Interviewer: The target is a glutathione binding-like protein from Vibrio: ASELVRTALEQAKVEMWHRVVEFQGLYAGFQAFRNISGIYKDRENCIVEWGYESRNRVGAFLPILDERLSESEYLATDAFTIVDITAYIFIEFAENALELTVLKDYSNIARWFKSVEQRPSFHRGA

The starting design is a 67-residue minibinder: QRRAAFLLLARFLRAFRKLIIREIAERERESDDPDDPDDEKRRLTPEIWPTVERVELFFWELDDDDE

Here is the predicted structure of the unmutated complex.
């Protein structure tokens, strides 16, 4: 199978999951990061409580993602798609920037992450 | 503290772009003929680049680089 979606229905699933990961994962994670770390405190009012609430929302998204990956080999479809790239990056961010123990706590995410990591494009630079 | 946060974010964004570029390159290497109709089954969709742009704007507030 390839990352390409050949039907309108499969393309809609890719689009839907991509927006879900982008907004419930990356957006919430960045809200947490910028408000907790204060990276932009020179240009915005950093609200630490909102940062922690946003981190909680990332945490609440993780079991949804884990359940999806218990039902599917890849996130949007049964084949690797661009959504898996965005989701992989989201998990890296959650682990390293938000200090969440995602791979320890969610076995289906961990299995999927390791599988994606084995791709030639992922496991080394160059 | 803020410096460390900037370095972490920069590394994250670089990794995101790099993974996309490498995955596209790997799919092109798997194609023997770029004009082959099957080649479209291996390429990433055009939507990935707008998503990258939104992530960069969201994280970096890129208007500070408009000079």

Where do they meet?

Designer: On a mostly helical surface. The binder's first helix lays L8, L9, F12, F16 and L19 along a hydrophobic stretch that includes target F30, F33, I85, I89 and F93. Salt bridges flank it, from binder R2 to target D42 and from binder E23 to target R119. The binder's third helix runs past target H18, R19, E22 and R34. All structures and binding changes here are computed, and none is confirmed by measurement.

Interviewer: Is F58W/E61F a favourable change for binding?

Designer: It is predicted to be neutral, so the start remains the running best. In the third helix, tryptophan keeps contact with target Y27 and F30 and reaches E22, F23 and L26, while F61 gives up the salt bridge to target R34. Gain and loss may cancel.

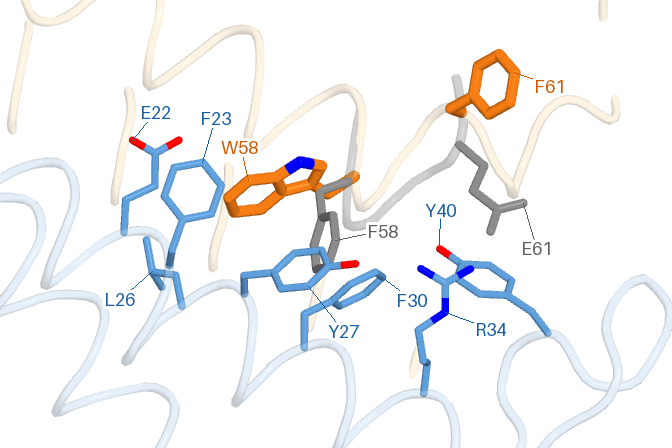
F58W/E61F near target Y27, F30 and R34, with old side chains gray, new ones orange and target residues blue. Throughout, dashed lines are the polar contacts of just the one model drawn; the text goes by what most predictions agree on, which may be fewer bonds.

Interviewer: How does L19Y/K41I look for binding?

Designer: Poor; predicted binding deteriorates. Binder L19 sits against target Y88, I89 and F122, whereas binder K41, in the second helix, has no stable partner. Tyrosine may be too large or polar there, but the mutant cannot be placed reliably, so the cause is uncertain.

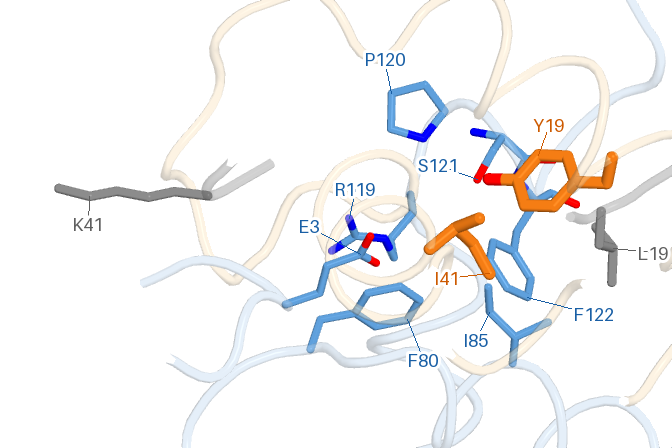
L19Y/K41I laid onto the earlier pose, with target E3, F80, I85 and F122.

Interviewer: In what direction, if any, would E23K/R54Q move binding?

Designer: Downward, by prediction. Binder E23 pairs with target R119, and binder R54 with target E22. The mutant has no dependable pose, but it plausibly loses both salt bridges and brings a positive lysine up to the target's arginine.

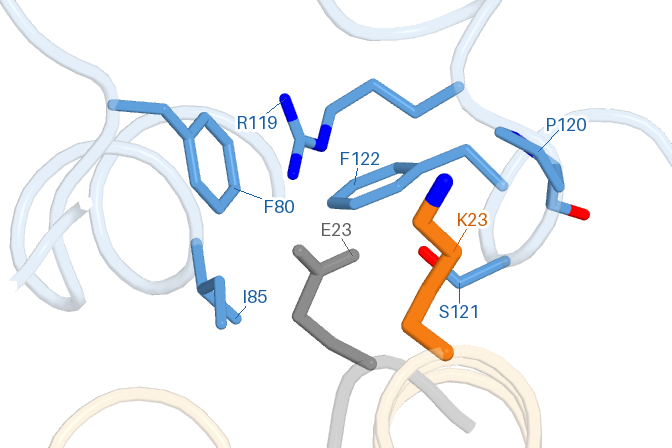
E23K laid onto the earlier pose, beside target F80, R119 and S121.

Interviewer: Could R2E weaken the interaction?

Designer: Yes, it is expected to. At the start of the first helix, R2 pairs with target D42 and hydrogen bonds to the backbone of target I39. Glutamate would probably forfeit both and repel the aspartate, though the mutant's placement is uncertain.

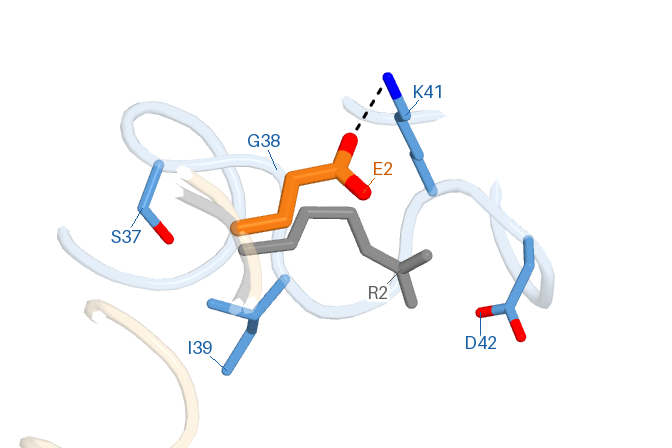
R2E beside target I39, K41 and D42.

Interviewer: Would you call R27E/E61L favourable?

Designer: No, the prediction is unfavourable. Binder R27 lies near target R119, so reversing its charge looks sensible, but leucine at 61 cannot keep the salt bridge to target R34. With no trustworthy pose, neither mutation can be singled out.

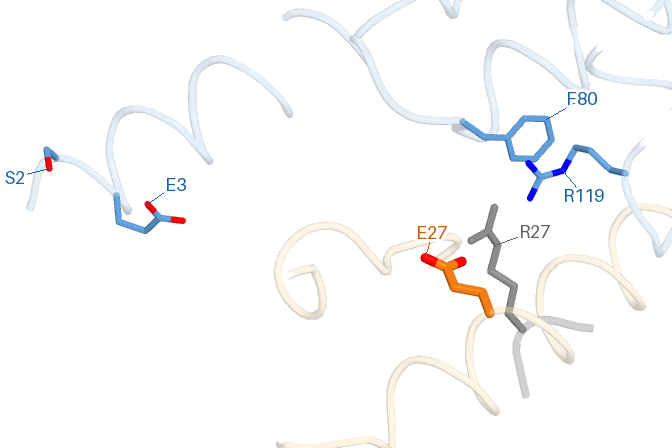
R27E near target E3, F80 and R119.

Interviewer: How does K41E look?

Designer: Unremarkable, with predicted binding about the same. Neither side chain at binder position 41 holds a steady contact. Binder F16 picks up target T86, but the start stays the running best.

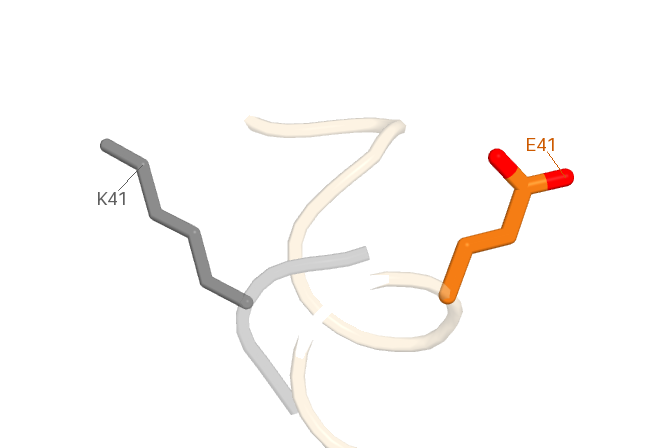
K41E with the old binder laid onto the new pose and no target residue near enough to draw.

Interviewer: Which way, if any, would A15K/F16Y move binding?

Designer: Upward in the prediction, and this becomes the running best. Midway along the first helix, A15 only grazes target I89, while lysine rests against it and forms a salt bridge with target E92. Tyrosine keeps the ring's contacts with target I85 and I89 and adds a hydrogen bond to T86. Each adds a polar partner while retaining a greasy surface, and either or both may account for the gain.

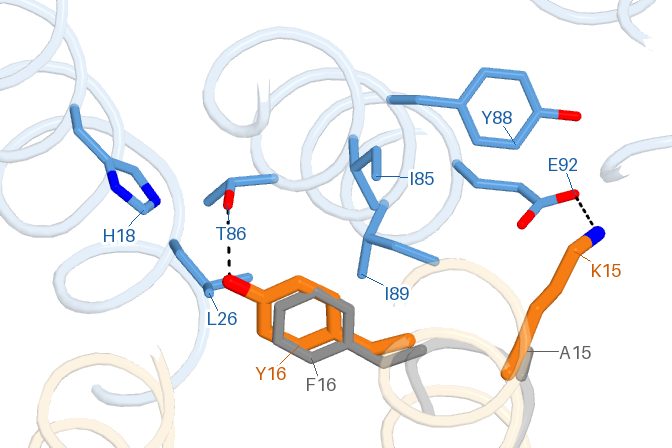
A15K/F16Y among target I85, T86, I89 and E92.

Interviewer: Could R22N/P50R weaken the interaction?

Designer: Unlikely; it is predicted to strengthen it, and both mutations carry forward. Binder R22 leans on target S121, whereas the shorter asparagine hydrogen bonds to the backbone of target S121 and R124. Position 50 has no steady contact before or after, but removing proline may stabilise the third helix, where E47 gains a hydrogen bond to target H18. The two contributions cannot be separated.

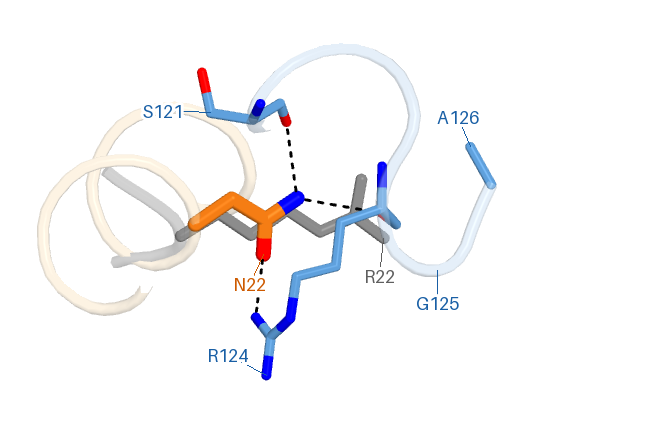
R22N beside target S121 and R124.

Interviewer: Is Y16R/E61D a favourable change?

Designer: No, it is modelled as unfavourable. Arginine hydrogen bonds to target H18 and T86 and pairs with E22, but loses the tyrosine's packing against target L26 and I85. Binder position 61 just brushes target Y40 either way. Extra polar bonds may not repay the cost of putting a charge among hydrophobic residues.

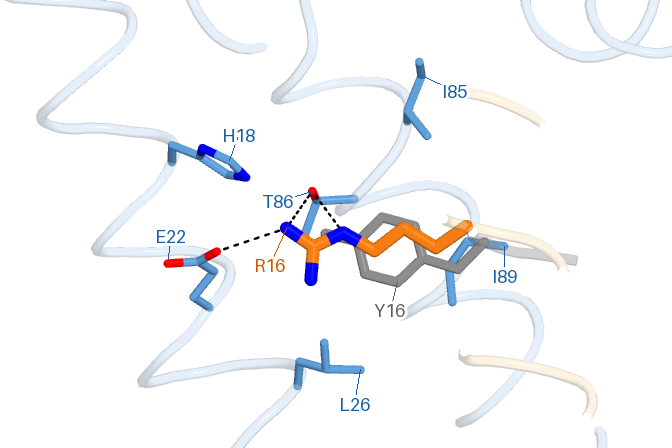
Y16R among target H18, E22, L26 and T86.

Interviewer: How does E23A/T45V look for binding?

Designer: Poor; computed binding falls. Alanine loses the salt bridge to target R119, the hydrogen bond to S121 and the packing against F80. Binder position 45, in a loop, has no lasting contact in either form, so losing the glutamate is the likelier cause.

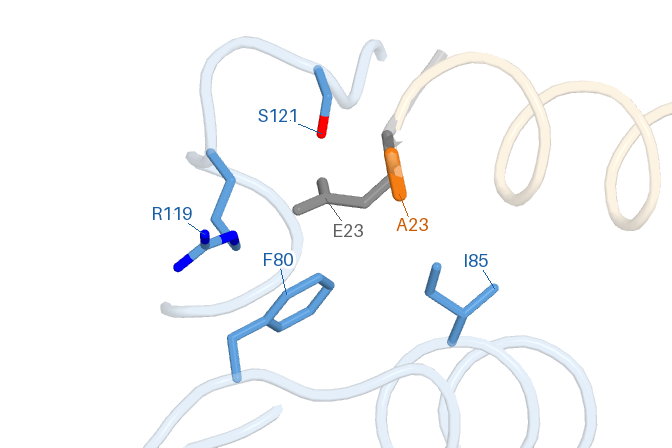
E23A with target F80, I85, R119 and S121.

Interviewer: In what direction, if any, would L19S/R27S move binding?

Designer: Sharply downward, by prediction. In the running best, L19 nestles among target I85, Y88, I89 and F122, and binder R27 hydrogen bonds to the backbone of target F80. Small, polar serines probably replace neither interaction, although no reliable pose shows this.

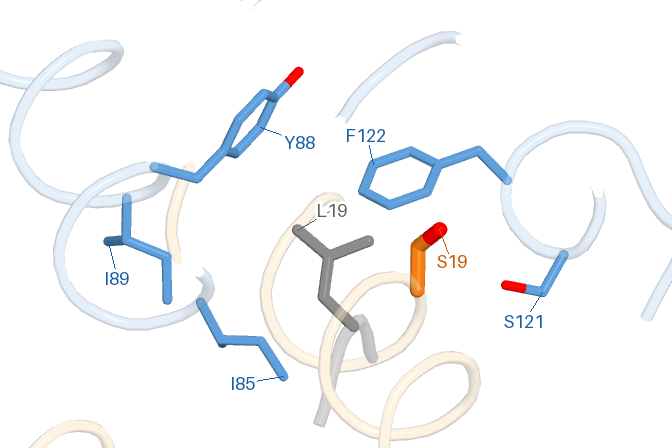
L19S near target I85, Y88, I89 and F122.

Interviewer: Could Y16L/R50N weaken the interaction?

Designer: Yes, and the predicted loss is large. Leucine retains only target I89, giving up L26, I85 and the hydrogen bond to T86. Binder position 50 has no steady partner either way. This suggests that hydrophobicity alone is insufficient at 16, though asparagine could also unsettle the third helix.

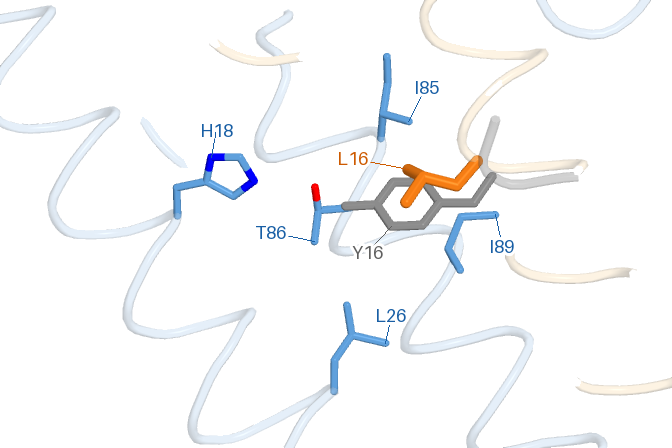
Y16L among target L26, I85, T86 and I89.

Interviewer: Is L62F favourable for binding?

Designer: Neither favourable nor harmful in the prediction, so it is not kept. Late in the third helix, leucine merely skims target Y40, and phenylalanine finds no stable contact. The added bulk seems to have nothing to rest against.

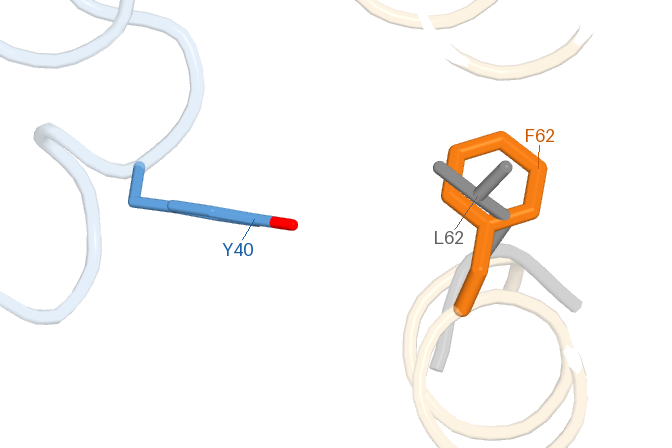
L62F near target Y40.

Interviewer: How does E26Y/F58M look?

Designer: Promising: predicted binding improves, making this the running best. In the first helix, tyrosine keeps the glutamate's contact with target P120 but not S121, and aromatic rings often sit well on proline. Binder F58 has no steady contact by this stage, whereas flexible methionine reaches target Y27 and F30. Binder E61 also regains its salt bridge to target R34. Either mutation could be responsible.

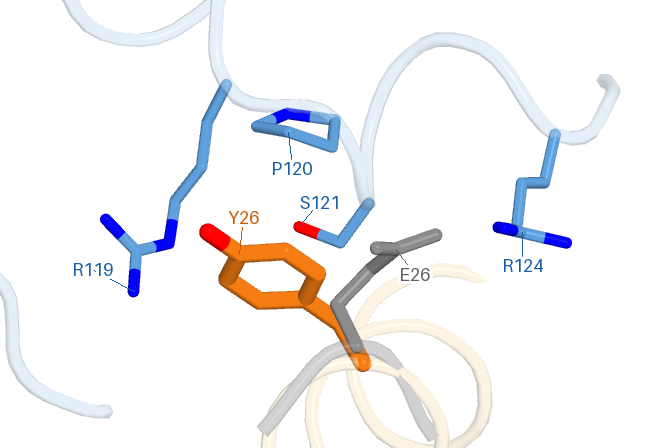
E26Y beside target P120 and S121.

Interviewer: Which way, if any, would E47M move binding?

Designer: Downward, as modelled. Although it lies near the like charge of target E15, this third-helix glutamate hydrogen bonds to target H18 and pairs with R19. Methionine offers only packing, against target V14, E15 and I82. The polar bonds appear to be worth more than relief from the repulsion.

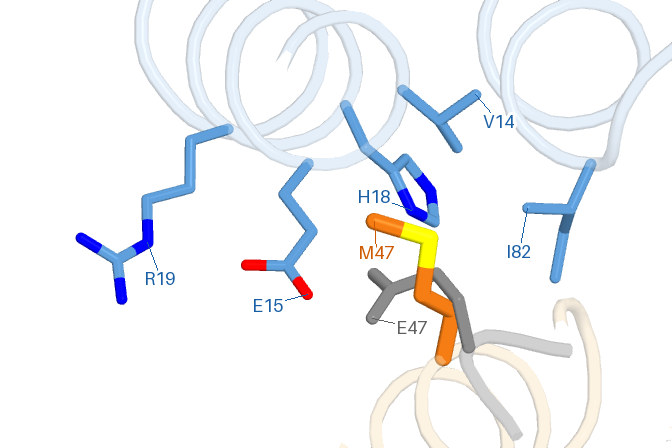
E47M with target V14, E15, H18, R19 and I82.

Interviewer: Could R54L/M58N weaken the interaction?

Designer: Yes, weaker binding is expected. Leucine drops the salt bridge to target E22, and asparagine loses the methionine's contacts with target Y27 and F30. Binder E61 and D64 lose salt bridges too, suggesting that this end of the third helix loosens.

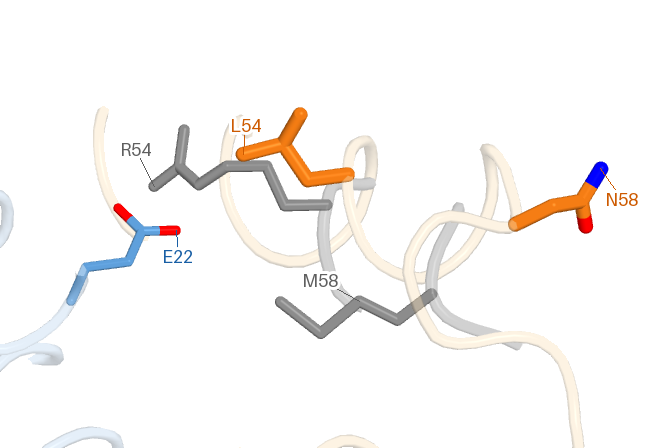
R54L/M58N near target E22, with the old binder laid onto the new pose.

Interviewer: Would N22H/L44F be a favourable change?

Designer: No, it is predicted to be unfavourable. Histidine still touches target S121 but loses the backbone hydrogen bond and the contact with R124. In a binder loop, position 44 goes from grazing target V14 to resting on I82, which apparently does not compensate.

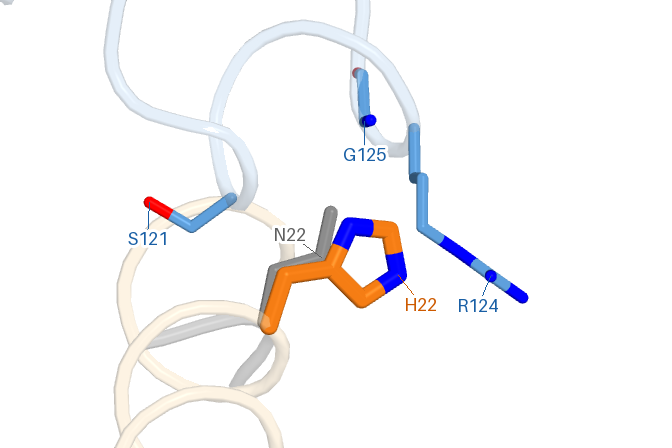
N22H beside target S121, R124 and G125.

Interviewer: How does L8Y look for binding?

Designer: Promising: modelled binding improves, and the mutation is kept. Early in the first helix, leucine touches target F33 and A97, and tyrosine holds both while adding F93 and N96. A larger ring with a polar tip plausibly suits an aromatic patch edged by asparagine. Nearby, binder F12 trades target E92 and N96 for the hydrophobic L26, F30 and I89, which may also help.

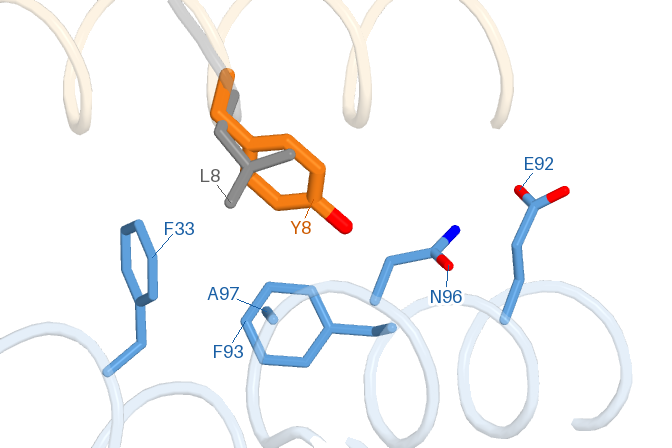
L8Y among target F33, F93, N96 and A97.

Interviewer: Which design is best overall?

Designer: The one carrying L8Y/A15K/F16Y/R22N/E26Y/P50R/F58M, which is predicted to bind far better than the start, with a confidently modelled interface. Its sequence is: QRRAAFLYLARFLRKYRKLIINEIAYRERESDDPDDPDDEKRRLTPEIWRTVERVELMFWELDDDDE

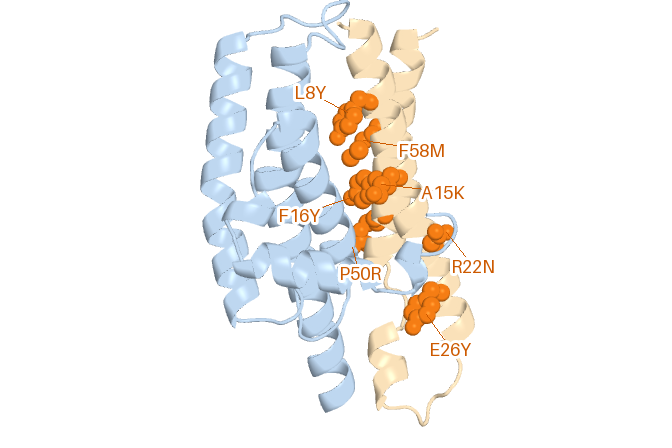
The whole final complex, with the target pale blue, the binder pale orange and side chains that differ from the start as orange spheres.

Interviewer: What does this target want from a binder?

Designer: The predictions favour a first helix that covers the hydrophobic stretch with Y8, L9, F12, Y16 and L19, with the tyrosine at 16 also bonding to target T86. Around that core they favour matched charges: binder R2, K15, E23, E47 and R54 facing target D42, E92, R119, R19 and E22, respectively. A short hydrogen-bonding side chain at binder position 22, a ring at 26, arginine in place of proline at 50 and a flexible hydrophobe at 58 also fit, though of the kept mutations only L8Y shows its benefit alone.

They disfavour reversing the charge of binder R2 or making E47 hydrophobic. Paired mutants also argue against removing E23, putting arginine or leucine at 16, putting serine or tyrosine at 19, or stripping the contacts at 54 and 58. Extra bulk at 62 or a reversed charge at 41 brings no predicted gain.